Side-chain swaps in an antibody Fv against a glyoxalase-like domain protein

The target, a bacterial glyoxalase-like domain protein: MKLGYVILYVPSVADAVDFYESAFGLECRFRHGGIEGDYAEMETGQTALAFVSETLADSHGFGYRKTNVQSEAPSIEVALVTDDVSAAYDRAIAAGAIAVKAPAQQPWGQTISYVRDNNGYLVEICSPVAK

The starting Fv: VH: QVQLQQSDAELVKPGASVKISCKASGYIELRRALHWVKQKPEQGLEWIGYIIALEGKTKYNEKFKGKATLTADKSSSTAYMQLNSLTSEDSAVYFCKMPREDYWGQGTTLTVSS VL: DIVMTQSQKFMSTSLGNRVSVTCKASQNKRLKVAWFQQKPGQSPKTLIYSTSRRASGVPDRFTGSGSGTDFTLTINNVQSEDLAEYFCQQNNYFPITFGGGTKLEIK

Co-folded model of the target and the binder:
């Protein structure tokens, strides 16, 4: 078994893709459902960060909690790794991410920061873990 | 609907300082960047910097370091830009704006005249 | 710094025509470009973001395109209310930079 996808349910797939491209420099590698879309995935290697529209998610018939920027973040984070955390954090902020914790070096040597995306999901922007 | 209300036009003498305000008239997320932009007549737009009101974190265009100081009062949802050591080159319209949203302040005209 | 250049400062056209406003970046950095409209005496208004995506409430006759260093705002079926100055912007790299503007006149 492999971790194939981590899927965020979002009000608009098109807006989520645009935000992750603008704020984090990711590239969309697949879209479905026309311009607005009901599914998309970002180029994140073997495990795809993906988005499903809330409309499509609702059609599956199971319950879930919709996120928004005015409530506490869901109990999940997406961690994005970069060699320049300060620059990536500043880019995300300029693109409209919600500041949570500015870049700070941790005792184990990693630099870590936190933002929330345009839909309120928690996103960690961090440096690689040293070998 | 958020509207950004800026302070009134200013006429000031060279060498003085001025403080321009930008107040939100609706919900505003204090963790989002508020940007400042300069527009001179017959010239383009120049980005000055941004401030995150909740954290007090700023980022400046190097061209404006020492010229502009960005501050905020999170209790009143008001951001401020102070411009120092004014010269005729500082005469412009100054805008505040939020990112990704079509929220621009109405602009504040600064005239630096002897 | 990434310099955004709008080589035409002025353009003139007639109602119903198609016009293209161009913007050239000084570096090929996979930029996503925004376009703003500024009518006389008003604040700028976002027309296009992320090179080709229309902002909310923007008519379909406004389209954005481009890649690499060359970006275009196209206005189809020009209307009298399109009398404005148009600016491009990049915000992918600091400092955020704008084009010099293109004033559209309608005969």
């Amino acid at each position: 078994m492999k971790l194939g996808y981590v899927i965020l349910y979002v009000p608009s797939v098109a807006d989520a893709v645009d935000f992750y491209e603008s704020a984090f420099g990711l590239e969309c590698r697949f879209r479905h459902g026309g311009i607005e879309g009901d599914y998309a995935e970002m180029e994140t290697g073997q495990t795809a960060l993906a988005f499903v529209s809330e409309t499509l998610a609702d059609s599956h018939g199971f319950g879930y909690r919709k996120t928004n920027v005015q409530s506490e973040a869901p109990s999940i984070e997406v961690a994005l790794v970069t060699d320049d955390v300060s620059a990536a954090y500043d880019r995300a902020i300029a693109a409209g991410a919600i500041a949570v914790k500015a870049p700070a070096q941790q005792p184990w040597g990693q630099t870590i920061s936190y933002v929330r995306d345009n839909n309120g999901y928690l996103v960690e922007i961090c440096s690689p873990v040293a070998k | 609907q958020v509207q950004l209300q800026q302070s009134d036009a200013e006429l000031v003498k060279p060498g003085a300082s001025v403080k321009i305000s930008c107040k939100a008239s609706g919900y505003i997320e204090l963790r989002r960047a508020l940007h400042w932009v300069k527009q001179k007549p017959e010239q383009g737009l120049e980005w000055i910097g941004y401030i995150i009101a909740l954290e007090g974190k700023t980022k400046y265009n190097e061209k404006f370091k020492g010229k502009a100081t960005l501050t905020a009062d999170k209790s009143s949802s008001t951001a401020y830009m102070q411009l120092n050591s004014l010269t005729s080159e500082d005469s412009a319209v100054y805008f505040c704006k939020m990112p990704r949203e079509d929220y621009w302040g109405q602009g504040t005209t600064l005239t630096v005249s002897s | 710094d990434i310099v955004m250049t709008q080589s035409q400062k002025f353009m003139s056209t007639s109602l119903g025509n198609r016009v293209s406003v161009t913007c050239k970046a000084s570096q090929n950095k996979r930029l996503k470009v925004a376009w703003f409209q500024q009518k006389p005496g008003q604040s700028p208004k976002t027309l296009i973001y992320s090179t080709s995506r229309r902002a909310s409430g923007v008519p379909d006759r406004f389209t954005g395109s481009g890649s690499g260093t060359d970006f275009t705002l196209t206005i189809n079926n020009v209307q009298s209310e399109d009398l404005a100055e148009y600016f491009c912007q990049q915000n992918n790299y600091f400092p955020i930079t704008f084009g010099g503007g293109t004033k559209l006149e309608i005969k």

Binder residues are marked HC (heavy chain) or LC (light chain) and numbered sequentially along each chain, not by an antibody scheme. Unmarked residues belong to the target. Every structure and effect on binding here is a computed estimate, plausible but not measured.

The site has two parts. One is acidic: helix residues D15, D18 and E21 and loop residue E27 face LC R53, LC K32 and LC R30. The other is largely nonpolar, running from a helix bearing Y89, D90, I93 and A94 through G96 into a strand at I98 and A99. The HC loops and LC F94 cover this part. Each variant makes one swap in the reference, the best design so far.

1. Computed for LC K32→H: essentially unaltered binding to the target. The CDR-L1 lysine lies against E21 and forms a salt bridge with it. Histidine, shorter and mostly uncharged, still touches E21 but loses the bridge, which suggests that this ion pair adds little on balance. The starting design remains the reference.

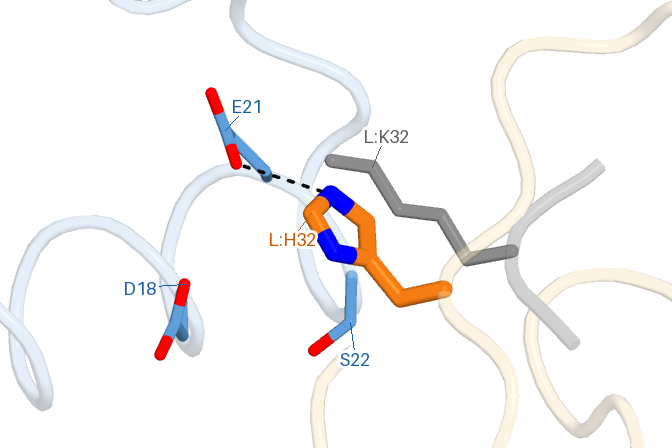
LC K32→H, with the old side chain in gray, the new one in orange and target D18, E21 and S22 in blue. These views use one predicted model apiece and draw its polar contacts as dashes; the text goes by what most predictions agree on, which may be fewer bonds.

2. LC R53→K is predicted to leave binding about unchanged. The CDR-L2 arginine rests on A14 and D18 and pairs with D15. Lysine keeps only the D18 contact, and LC Y49 loses touch with D18. A positive charge near these acids may be enough, even without a direct bridge. The swap is not kept.

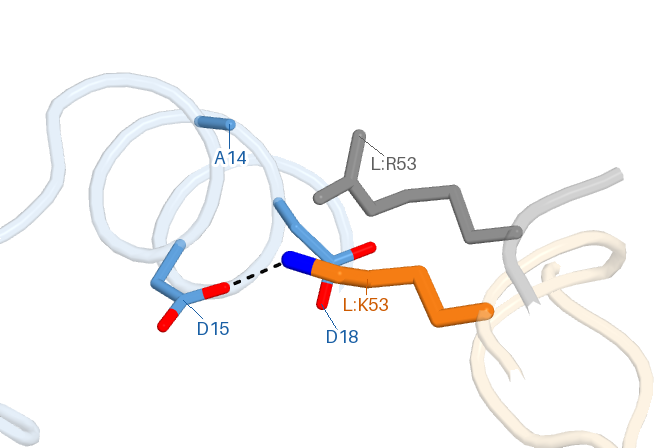
LC R53→K beside target A14, D15 and D18.

3. Applied to the reference, HC P99→E is modelled as binding-neutral. The CDR-H3 proline touches only G96, whereas glutamate also reaches A94 and A95. Among other shifts, D18 gains a salt bridge to LC R53 but loses its bonds to HC R100 and LC S50. Gains and losses may cancel, and proline stays.

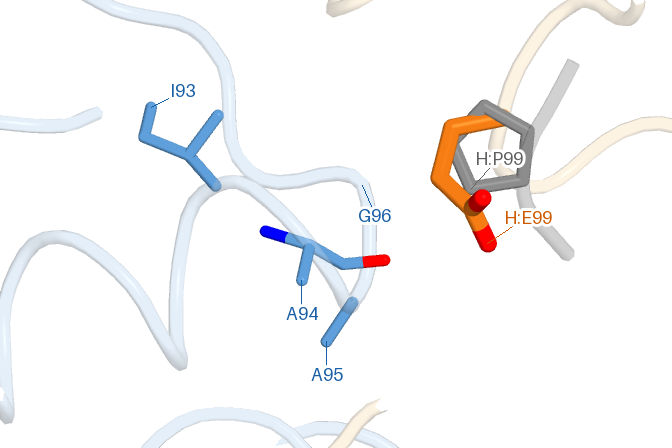
HC P99→E beside target I93, A94, A95 and G96.

4. Computed for HC L54→W: tighter binding to the target. Neither residue makes a lasting target contact from this CDR-H2 position, so direct contacts do not explain the gain. Elsewhere, HC I28 meets I98, HC E55 hydrogen-bonds to Y89 and LC K32 pairs with D18, while LC Y49 leaves D18. The bulky ring may alter how the loop sits. This variant becomes the reference.

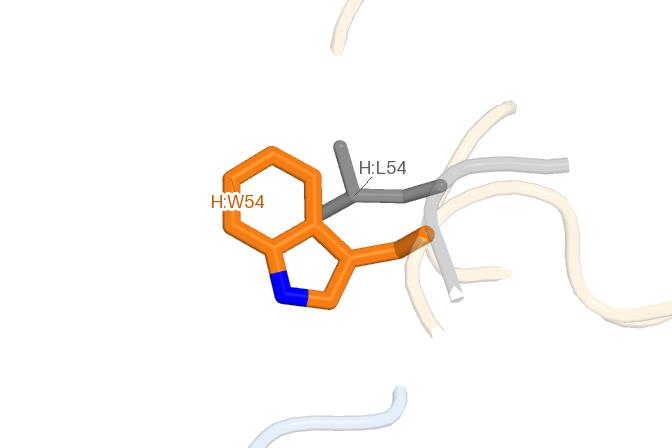
HC L54→W, with no target residue near enough to be drawn.

5. HC E55→G is expected to leave binding much as it is. Glycine removes this CDR-H2 side chain and its hydrogen bond to Y89, and the salt bridges from LC K32 to D18 and LC R53 to D15 also go. New hydrogen bonds from HC R32 and HC H35 to the backbone of G96 and A94 may compensate. Glutamate is retained.

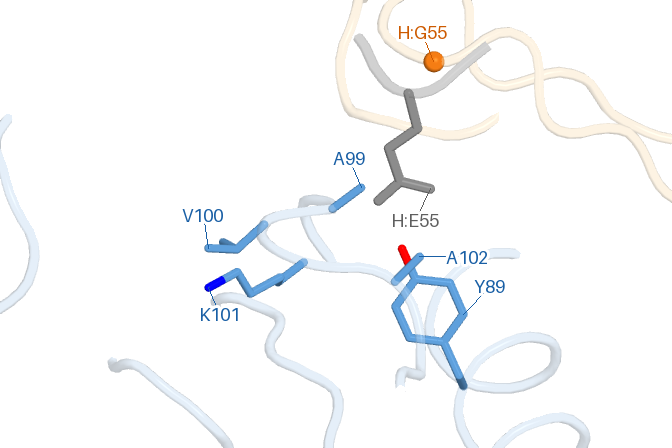
HC E55→G near target Y89 and residues A99 to A102.

6. Applied to the reference, LC K32→R is predicted to be binding-neutral. Arginine preserves the salt bridges to D18 and E21 and adds contact with S22. With lysine, histidine and arginine faring alike, this position appears tolerant of changes in size and charge. The reference keeps lysine.

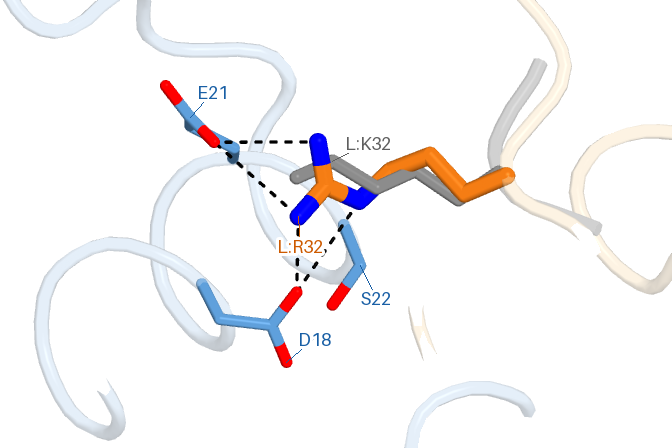
LC K32→R facing target D18, E21 and S22.

7. Computed for HC K59→R: weaker binding to the target. The CDR-H2 lysine both lies against D90 and forms a salt bridge with it. Arginine keeps the bridge but loses the close packing. Its broad, flat guanidinium group probably fits less well here, so conserving charge is not always enough. The swap is dropped.

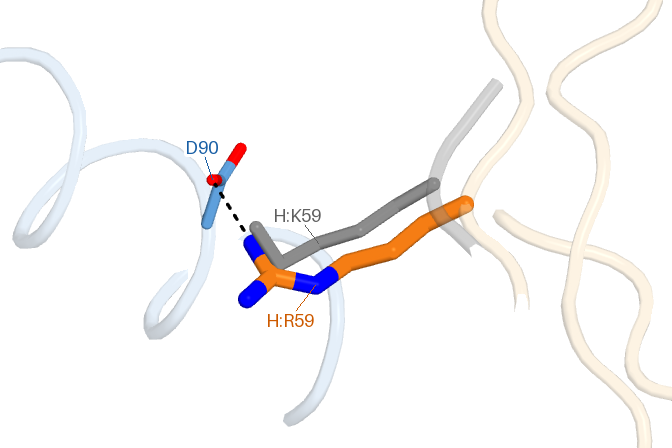
HC K59→R next to target D90.

8. LC Y93→T leaves predicted binding about unchanged. The CDR-L3 tyrosine only grazes R91, and the smaller threonine has no stable contact with the target. A ring that contributes so little surface is presumably cheap to lose. The reference stands.

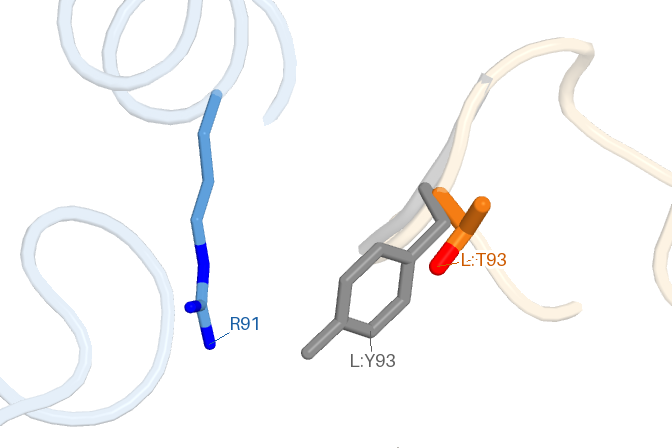
LC Y93→T near target R91.

9. Applied to the reference, HC R31→N is predicted to strongly disfavor binding. The CDR-H1 arginine lies along I98 and A99, with one hydrogen bond between main chains and another from its side chain to the A99 backbone. Asparagine keeps the I98 contact and the main-chain bond but loses the rest. It is probably too short to cover the strand in the same way, and arginine stays.

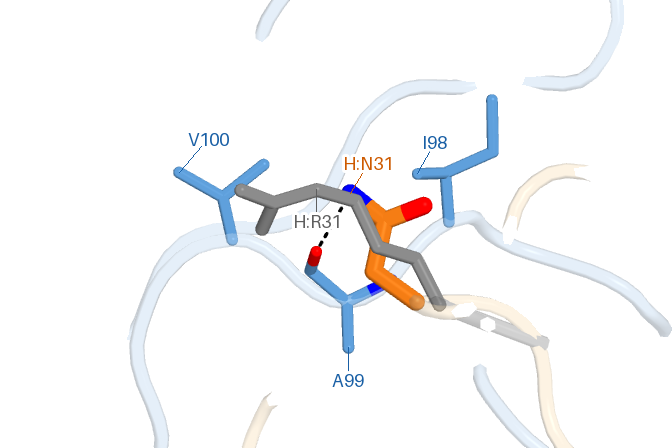
HC R31→N against target I98, A99 and V100.

10. Computed for HC R31→V: weaker binding to the target. Valine keeps and loses the same direct contacts as asparagine, again pointing to arginine's reach and hydrogen bonding. Y89 also loses its contacts with HC E55 and HC K57. The penalty is milder than for asparagine, perhaps because a nonpolar group suits I98 or because HC R32 gains a bond to the G96 backbone. The swap is discarded.

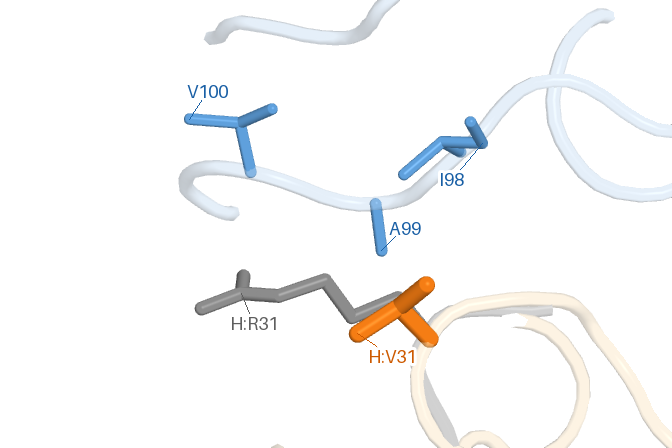
HC R31→V against target I98, A99 and V100.

11. LC R30→K is modelled to leave binding essentially unchanged. In the reference, this CDR-L1 arginine rests on E27, forms a salt bridge with it and hydrogen-bonds to the G25 backbone. Lysine keeps only the bridge, which suggests that charge matters more here than shape. The reference is unchanged.

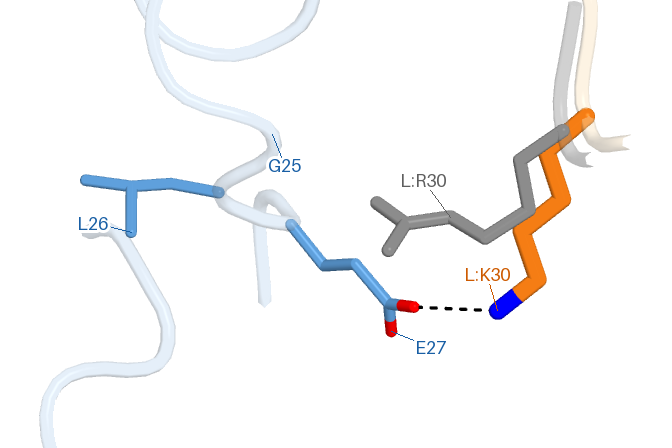
LC R30→K beside target G25, L26 and E27.

12. Applied to the reference, LC F94→V is computed to be binding-neutral. The CDR-L3 phenylalanine spans D90 and A94, one helical turn apart, while valine reaches only D90. HC contacts rearrange too, with HC K57 moving from Y89 to A102 and HC E29 replacing HC I28 on I98. A smaller nonpolar group seems adequate, but the swap is not kept.

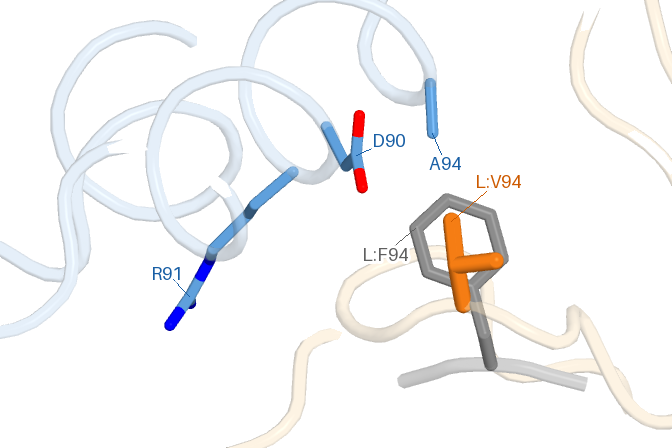
LC F94→V at target D90, R91 and A94.

13. Computed for LC F94→K: much weaker binding to the target. Lysine merely brushes A94 and makes no salt bridge with nearby D90. Packing is also lost between HC I52 and A99, HC K57 and Y89, and HC K59 and D90. Since valine is tolerated, the likely problem is an unpaired charge in a spot suited to nonpolar contact. Phenylalanine stays.

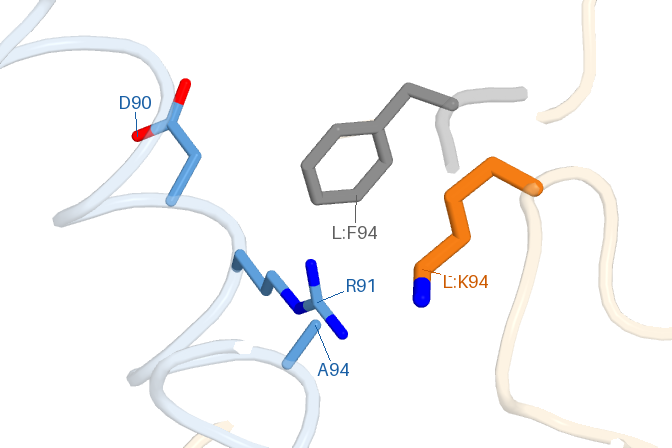
LC F94→K at target D90, R91 and A94.

14. LC R30→E is predicted to weaken binding greatly. Arginine engages G25 and E27, but the variant cannot be placed reliably on the target, so its contacts are unknown. Repulsion between the new carboxylate and E27 is a reasonable inference and fits the tolerance for lysine. The swap is dropped.

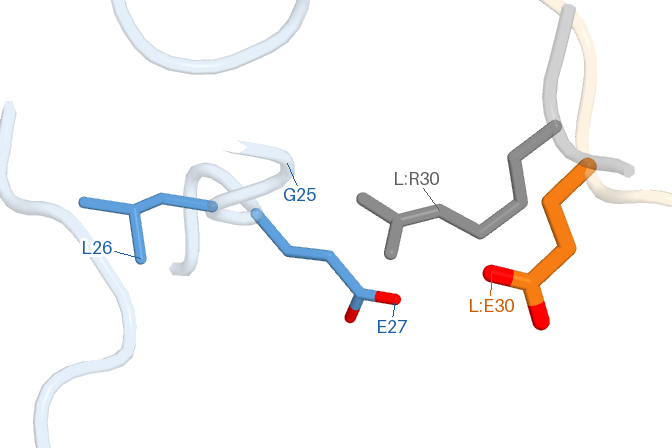
LC R30→E with target G25, L26 and E27.

15. Applied to the reference, HC Y50→E is expected to disfavor binding. The CDR-H2 tyrosine sits against I93 and hydrogen-bonds to D90. Glutamate only skims I93 and A94, and HC K57 loses contact with Y89. The cost probably comes from removing the ring and placing an acid near D90, which pairs more readily with a hydrogen-bond donor. Tyrosine is retained.

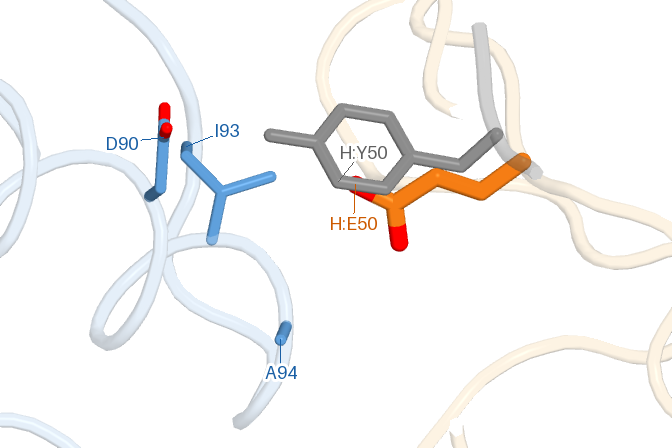
HC Y50→E near target D90, I93 and A94.

16. Computed for HC I52→V: tighter binding to the target. The CDR-H2 isoleucine presses on I93 and A99, whereas valine, one carbon smaller, hardly reaches either. Meanwhile HC H35 gains a hydrogen bond to the A94 backbone, and HC E55 comes against A99. Trimming the side chain may let its neighbors settle closer. This variant becomes the reference.

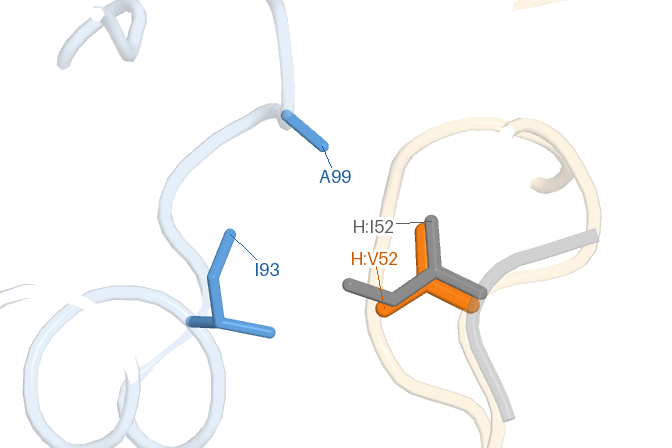
HC I52→V beside target I93 and A99.

17. HC K57→Y is predicted to strengthen binding. The CDR-H2 lysine touches Y89 and forms a salt bridge with D90. Tyrosine keeps Y89, hydrogen-bonds to D90 and extends onto A102 and P103. Nearby, HC Y50 bonds to D90, HC E55 bonds to the K101 backbone and HC V52 settles on A99, although some HC contacts with I93 and A94 are lost. The ring's broader packing plausibly outweighs the lost ion pair, and the swap is kept.

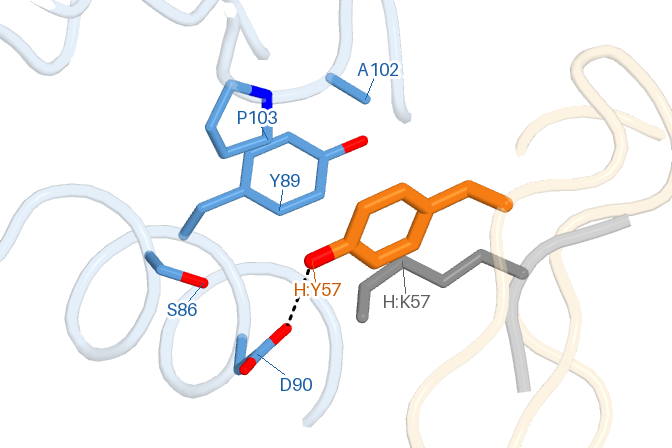
HC K57→Y among target S86, Y89, D90, A102 and P103.

The best design overall carries HC L54→W, HC I52→V and HC K57→Y, all in CDR-H2. It is predicted to bind far better than the start, and its interface is modelled with confidence.

The final Fv: VH: QVQLQQSDAELVKPGASVKISCKASGYIELRRALHWVKQKPEQGLEWIGYIVAWEGYTKYNEKFKGKATLTADKSSSTAYMQLNSLTSEDSAVYFCKMPREDYWGQGTTLTVSS VL: DIVMTQSQKFMSTSLGNRVSVTCKASQNKRLKVAWFQQKPGQSPKTLIYSTSRRASGVPDRFTGSGSGTDFTLTINNVQSEDLAEYFCQQNNYFPITFGGGTKLEIK

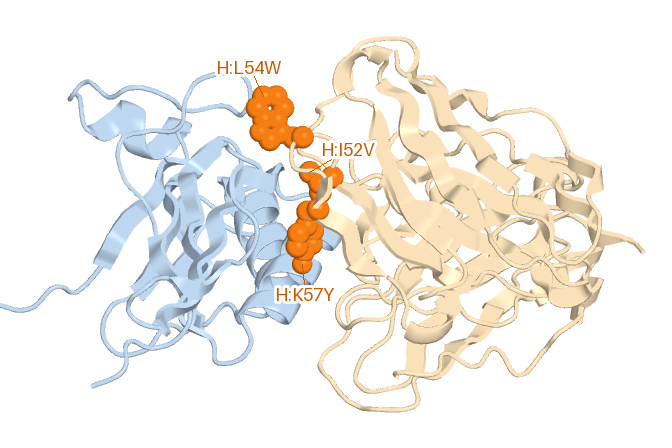
The whole final complex, with the target in pale blue, the binder in pale orange and the side chains changed from the start as orange spheres.

On the largely nonpolar part of this target, the predictions favor close fit backed by hydrogen bonds. They prefer arginine at HC 31 along I98 and A99, tyrosines at HC 50 and HC 57 that pack while bonding to D90, and lysine at HC 59 against that same acid. Valine does better than isoleucine at HC 52, and tryptophan at HC 54 seems to help indirectly. LC 94 suits a nonpolar side chain, either phenylalanine or valine.

On the acidic part, the predictions favor a positive charge at LC 30 opposite E27, while LC 32 and LC 53 tolerate the related side chains tried. They argue against an acid at LC 30 or HC 50, lysine at LC 94, a short side chain at HC 31 and arginine at HC 59.